Binding to a mixed-charge strand and helix: a 64-residue minibinder against 5-formyltetrahydrofolate cyclo-ligase

The target is 5-formyltetrahydrofolate cyclo-ligase from Fusobacterium, an enzyme of folate metabolism. The site poses a problem of mixed chemistry. One part is a strand, N176 to V180, where polar, greasy and acidic side chains follow one another. Beside it lies helical surface with K31, N32, E35, R37 and Y38, and nearby loops add E122, A123 and K181. Positive and negative charges sit close together, with only small greasy patches between them. A binder has to match charges, cover those patches and leave few polar groups without a partner. Every structure and every binding outcome below is a computer prediction; nothing here was measured in a laboratory.

Target sequence: MEKRIIRNQIREKRELLSSFEVKETSEKIMKNLLESRYFQEAQIIMSYMSFKNEIDTHKINEAILKAGKKLLLPRTIGKNEMEAVEYGKGFQKGAMGIEEPIGDRYNGRIDLIVVPGIVFDEAGNRIGFGRGYYDRFLENYLDSVKVSIAYDFQLVEKIEAEKHDKKVDIIFLKNNMIEVKKY

Starting binder sequence: MTFSEAVEKIRKKAGDVDVVRVEPGVDEDGKPIYYVRAYFDNDNNAFYKYFYVDAETGDMVEIK

The starting binder has no reliable predicted placement on the target, so its contacts cannot be read at first. Each variant is compared with the parent sequence, meaning the best design so far.

Rank S4D + E8D + D16Q + R21M against the parent sequence: which is predicted to bind the target more strongly?

Result: The parent is predicted to bind more strongly, and it stays. S4 and E8 lie on the binder's first helix, D16 in the loop after it and R21 on the first strand. Neither version is placed reliably, so no contact explains the drop. The set does remove the positive charge of R21 and the negative charge of D16, but no single replacement can be blamed.

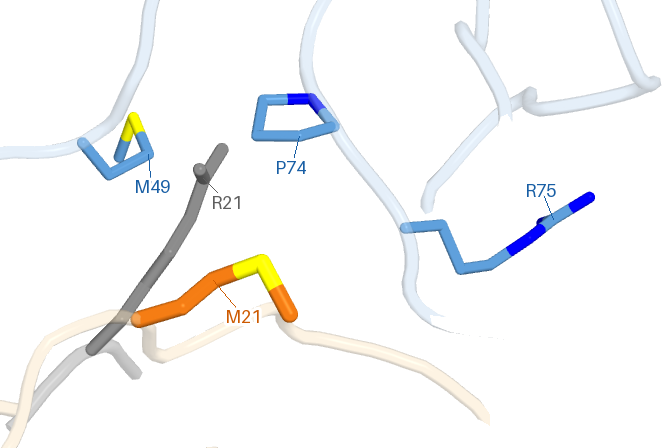
R21M, with the old binder laid onto the new pose, near the target's M49, P74 and R75. In every panel, a dashed line is a polar contact in that particular model; the discussion ignores those that don't recur across predictions.

I'm planning to introduce T2S + F3K + R11L + P24A. What happens to binding?

Result: Binding is predicted to decrease, and the parent sequence is kept. T2 precedes the first helix, F3 and R11 are on it, and P24 is on the first strand. Again there is no dependable pose before or after. F3K trades an aromatic ring for a charged chain and R11L trades a charge for grease, yet the four effects cannot be separated.

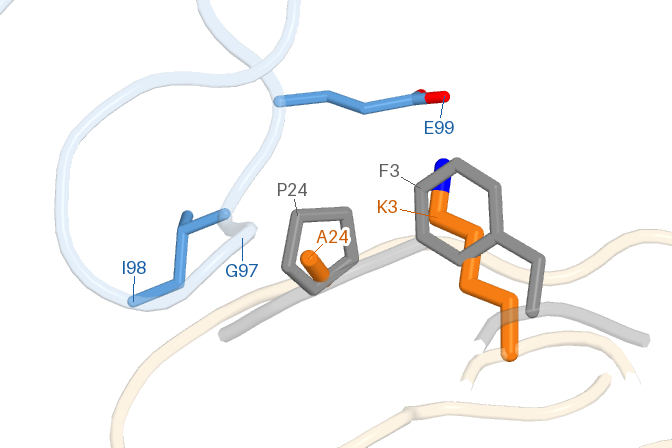
F3K and P24A, with the old binder laid onto the new pose, near the target's G97, I98 and E99.

Does P24K leave the binding affinity of the binder intact?

Result: No, predicted affinity increases, and by a large margin. K24 joins the parent sequence. The model now places the binder with confidence, and the backbone of K24 hydrogen-bonds with the backbone of the target's N175. Proline has no backbone N-H to offer, which probably made it a poor fit in a strand that pairs this way. The lysine side chain itself sits near the target's K31, a like charge, so that contact is unlikely to be the source of the gain.

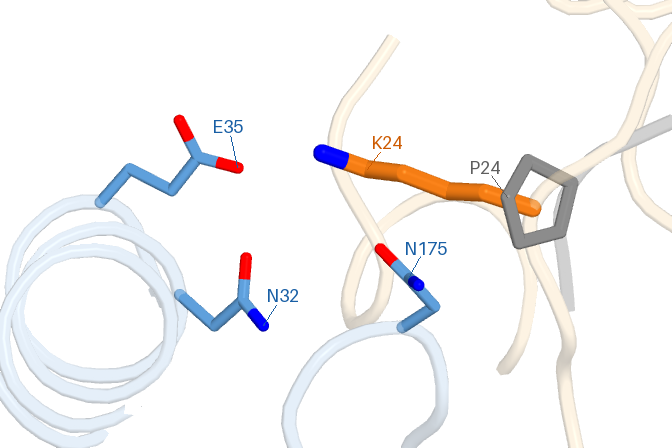
P24K, with the target's N32, E35 and N175.

Would E8R + R21Q tighten or loosen the grip on the target?

Result: Loosen it, by a wide margin in the prediction, so both replacements are dropped. In the parent, E8 packs against the target's R37 and forms a salt bridge with it; R8 puts two positive charges together instead. R21 pairs with the target's E122 and lies against I178. Q21 still touches I178, and N176 as well, but has no charge for E122. The pose also shifts, and D16 and D18 lose their contacts with the target's K181. Lost charge pairing is a likely cause, though the two replacements cannot be ranked.

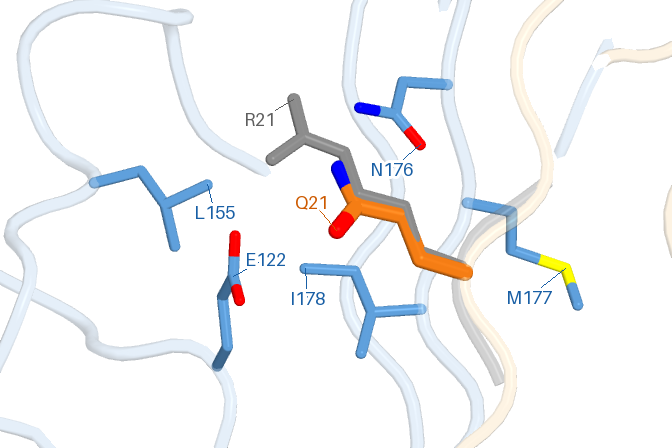
R21Q, with the target's E122, L155, N176, M177 and I178.

What happens to binding in the D16Q + E23A variant?

Result: It is predicted to go down sharply, and the parent sequence stands. D16, in the loop, forms a salt bridge with the target's K181, and E23, on the first strand, rests against N176. With Q16 and A23 the model no longer finds a trustworthy pose. Glutamine is neutral and cannot keep the salt bridge, while alanine is too short to cover much of N176. Either loss could matter.

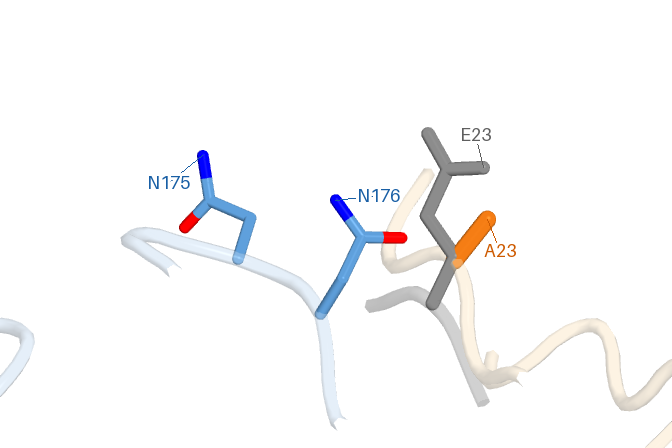
E23A, laid onto the earlier design's pose, with the target's N175 and N176.

Would V20R be a step backward for this binder?

Result: Yes, predicted binding worsens greatly, and V20 is retained. V20 sits mid-strand, where its backbone hydrogen-bonds with the backbone of the target's E179. With R20 the reliable pose disappears. This is a single replacement, so the loss belongs to it. Any residue but proline could in principle make that backbone bond, so the trouble presumably comes from the long, charged side chain, although the contacts don't show how.

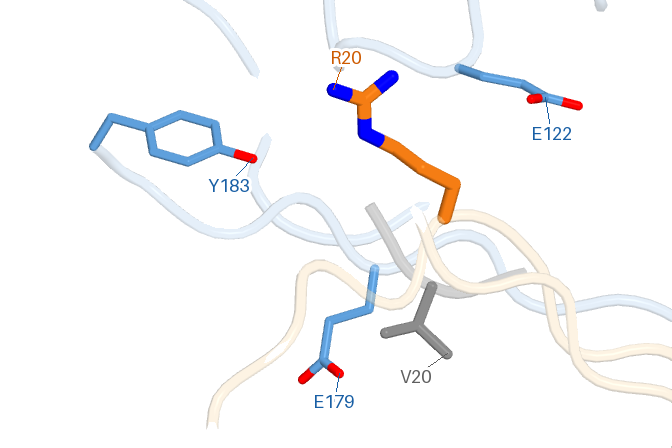
V20R, with the target's E122, E179 and Y183.

Rank E8D + V19I against the parent sequence: which is predicted to bind the target more strongly?

Result: The variant appears stronger, a plain gain in the prediction, and both replacements are carried forward. D8 keeps the salt bridge with the target's R37 but gives up the packing there, and it comes near E179, another acid. On the first strand, V19 has only faint contact with E122, I178 and E179, whereas I19 lies firmly against E122 and A123. The larger greasy side chain may account for the gain, but the pair was tried together.

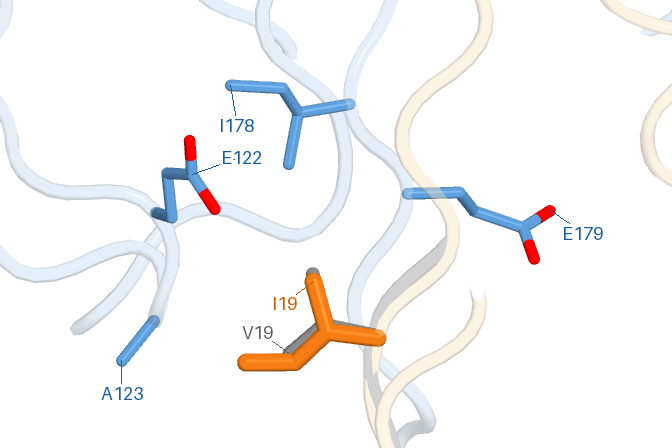
V19I, with the target's E122, A123, I178 and E179.

I'm planning to introduce F3T + V7Y + I19D + V20E. What happens to binding?

Result: Binding is predicted to decrease drastically, and none of the four is kept. In the parent, F3 covers the target's N32, N175, N176 and M177, V7 touches M177 and E179, I19 packs against E122 and A123, and V20 holds its backbone bond with E179. None of this survives in a believable pose. T3 is much smaller than the ring it replaces, and D19 and E20 bring negative charge toward acidic E122 and E179. These are plausible causes, not separated ones.

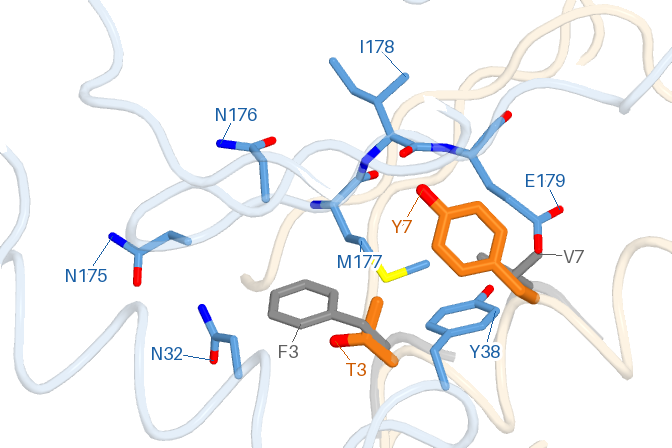
F3T and V7Y, laid onto the earlier design's pose, with the target's N32, Y38, N175, N176, M177, I178 and E179.

Does T2N + S4T + V7A + G15P leave the binding affinity of the binder intact?

Result: No, predicted affinity increases, a plain gain, and all four enter the parent sequence. T2 packs against the target's E35; the N2 side chain hydrogen-bonds to that residue's backbone. T4 keeps the serine's hydrogen bond to the backbone of R37 and its packing on S36 and Y38, and adds M177, perhaps through its extra methyl group. A7 touches M177 and E179 more lightly than V7 did, and P15 just grazes K181. Elsewhere, R11 gains a hydrogen bond to the backbone of E179, while D16 loses its salt bridge with K181. The gain belongs to the set.

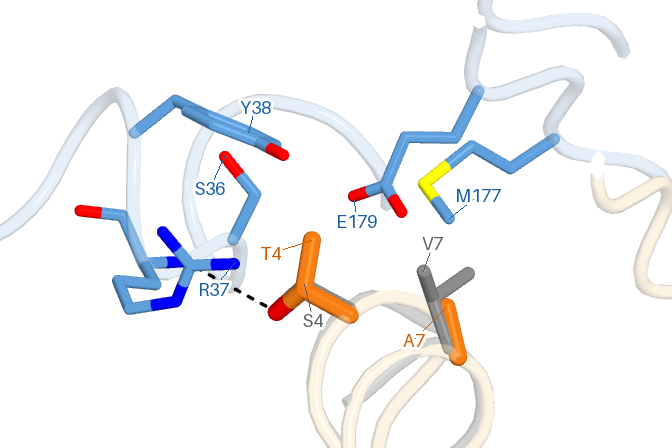
S4T and V7A, with the target's S36, R37, Y38, M177 and E179.

Would T4Q tighten or loosen the grip on the target?

Result: Loosen it, and strongly, according to the prediction, so T4 remains. Q4 still packs on the target's Y38 and M177 and now on R37, but it loses contact with S36 and the hydrogen bond to the backbone of R37. R11 also gives up its packing on K181. Glutamine is polar too, so polarity alone is not enough here; its greater length probably suits this spot less well.

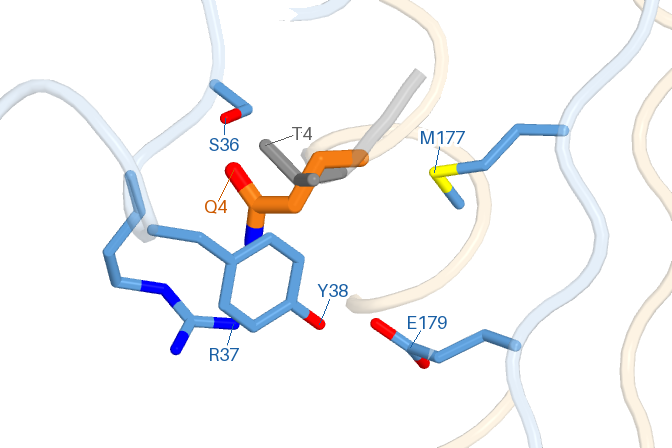
T4Q, with the target's S36, R37, Y38, M177 and E179.

What happens to binding in the K24R variant?

Result: It is predicted to go down, a plain loss, and K24 stays. On paper the contacts look better: R24 keeps the backbone bond with the target's N175, adds a hydrogen bond to N32 and is no longer listed as crowding K31, while N2 packs on E35. The contacts therefore don't explain the result. An added hydrogen bond does not guarantee a better predicted binder.

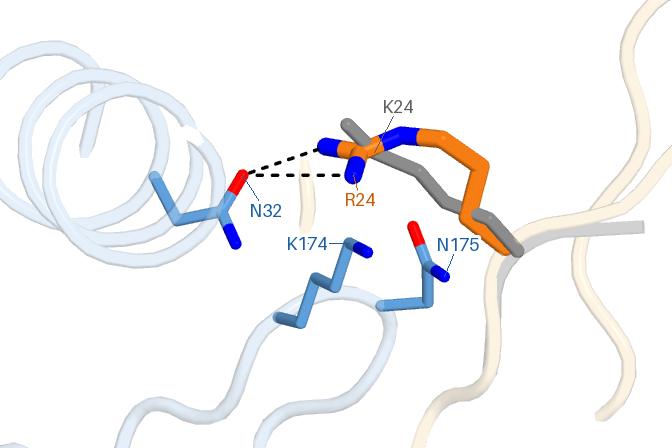
K24R, with the target's N32, K174 and N175.

Would I33V be a step backward for this binder?

Result: No, more like standing still: predicted binding is about the same, and the parent sequence is left unchanged. I33 is on the binder's second strand and has no steady contact with the target, and neither does V33. The two side chains are both greasy and differ by one carbon, so a small effect is unsurprising. R11 does lose its packing on K181, evidently at little predicted cost here.

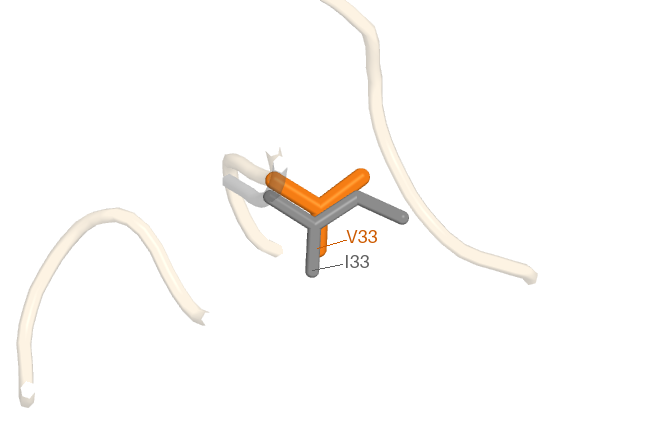
I33V, with no target residue close enough to be drawn.

Rank N2D + T4S + K24P + I33V against the parent sequence: which is predicted to bind the target more strongly?

Result: The parent is predicted to bind far more strongly, and it is kept. The variant has no reliable pose, so the hydrogen bonds of N2 and T4 to the backbones of the target's E35 and R37 are gone, as is K24's backbone bond with N175. K24P brings back the proline that cannot offer an N-H, and D2 would place an acid near E35. Either may contribute. I33V made little difference alone, so it is a less likely culprit.

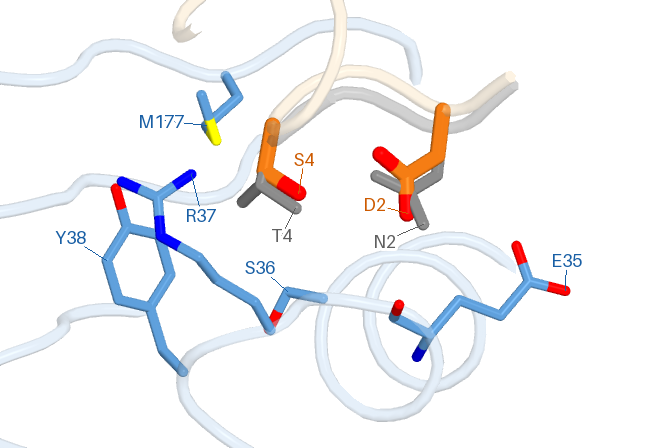
N2D and T4S, with the target's E35, S36, R37, Y38 and M177.

I'm planning to introduce T4D + P15Y + D16A + E23M. What happens to binding?

Result: Binding is predicted to decrease heavily, and the parent sequence holds. D4 keeps the hydrogen bond to the backbone of the target's R37 and the packing on S36 and M177, but exchanges Y38 for R37. Y15 and A16 lose the slight contacts that P15 and D16 had with K181. M23 still packs on N176, and R21 no longer packs on E122. These changes look modest beside so large a drop, so the contacts explain it only in part.

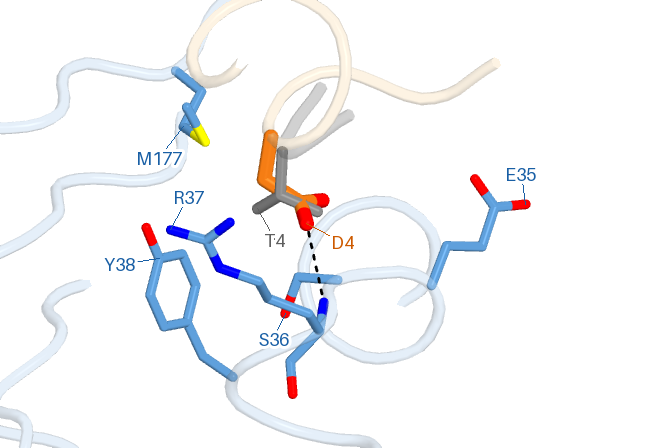
T4D, with the target's E35, S36, R37, Y38 and M177.

Does V22T + R37I leave the binding affinity of the binder intact?

Result: No, predicted affinity drops severely, and both replacements are rejected. V22 sits on the first strand, its backbone bonded to that of the target's M177. The binder's own R37, on the second strand, forms a salt bridge with the target's E122. Neither contact remains in a dependable pose. Isoleucine has no charge to offer E122, a probable part of the loss, but V22T may share in it.

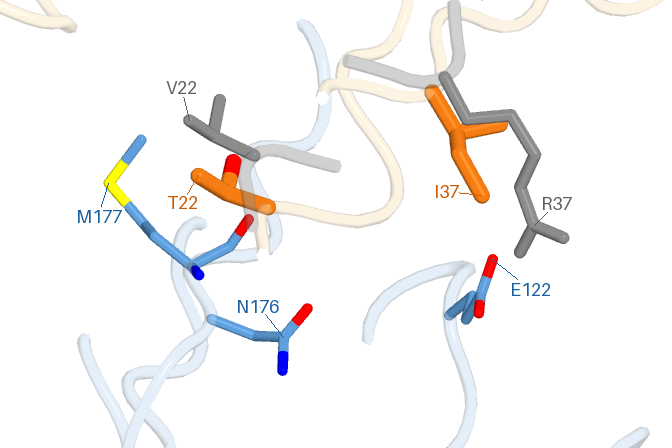
V22T and R37I, laid onto the earlier design's pose, with the target's E122, N176 and M177.

The overall best is therefore the parent sequence that came out of T2N + S4T + V7A + G15P, which also carries P24K, E8D and V19I. It is predicted to bind far more strongly than the starting binder, with a confident interface.

Final binder sequence: MNFTEAADKIRKKAPDVDIVRVEKGVDEDGKPIYYVRAYFDNDNNAFYKYFYVDAETGDMVEIK

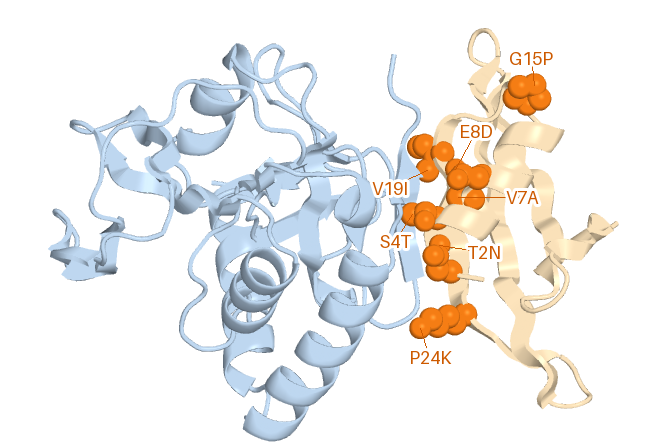
The whole final complex, target in pale blue and binder in pale orange, with the side chains that differ from the start as orange spheres.

What does this target want from a binder? The predictions favor a first strand that pairs with the target's strand through the backbones of D18, V20, V22 and K24. Position 24 should not be proline, and lysine is preferred to arginine there, for reasons the contacts leave open. Position 20 favors a greasy valine over a long charged chain. Position 19 seems to suit a greasy side chain of isoleucine's size, beside A123 and V180.

On the first helix, the predictions favor an aromatic ring at F3, over N32, N175, N176 and M177, and a small side chain at position 4 that can hydrogen-bond to the backbone of R37. Threonine does this well; glutamine alone is clearly worse. N2 appears useful for reaching the backbone of E35.

Charge should be matched place by place: an acid at position 8 for the target's R37, and arginines at binder positions 21 and 37 for E122. R11 also pairs with E179 in the final model. What to avoid, as far as the predictions go, is a positive charge at position 8, or neutral replacements for the arginines facing E122. Much of this charge evidence comes from replacements made together, so it is best treated as a strong hint and tested one position at a time.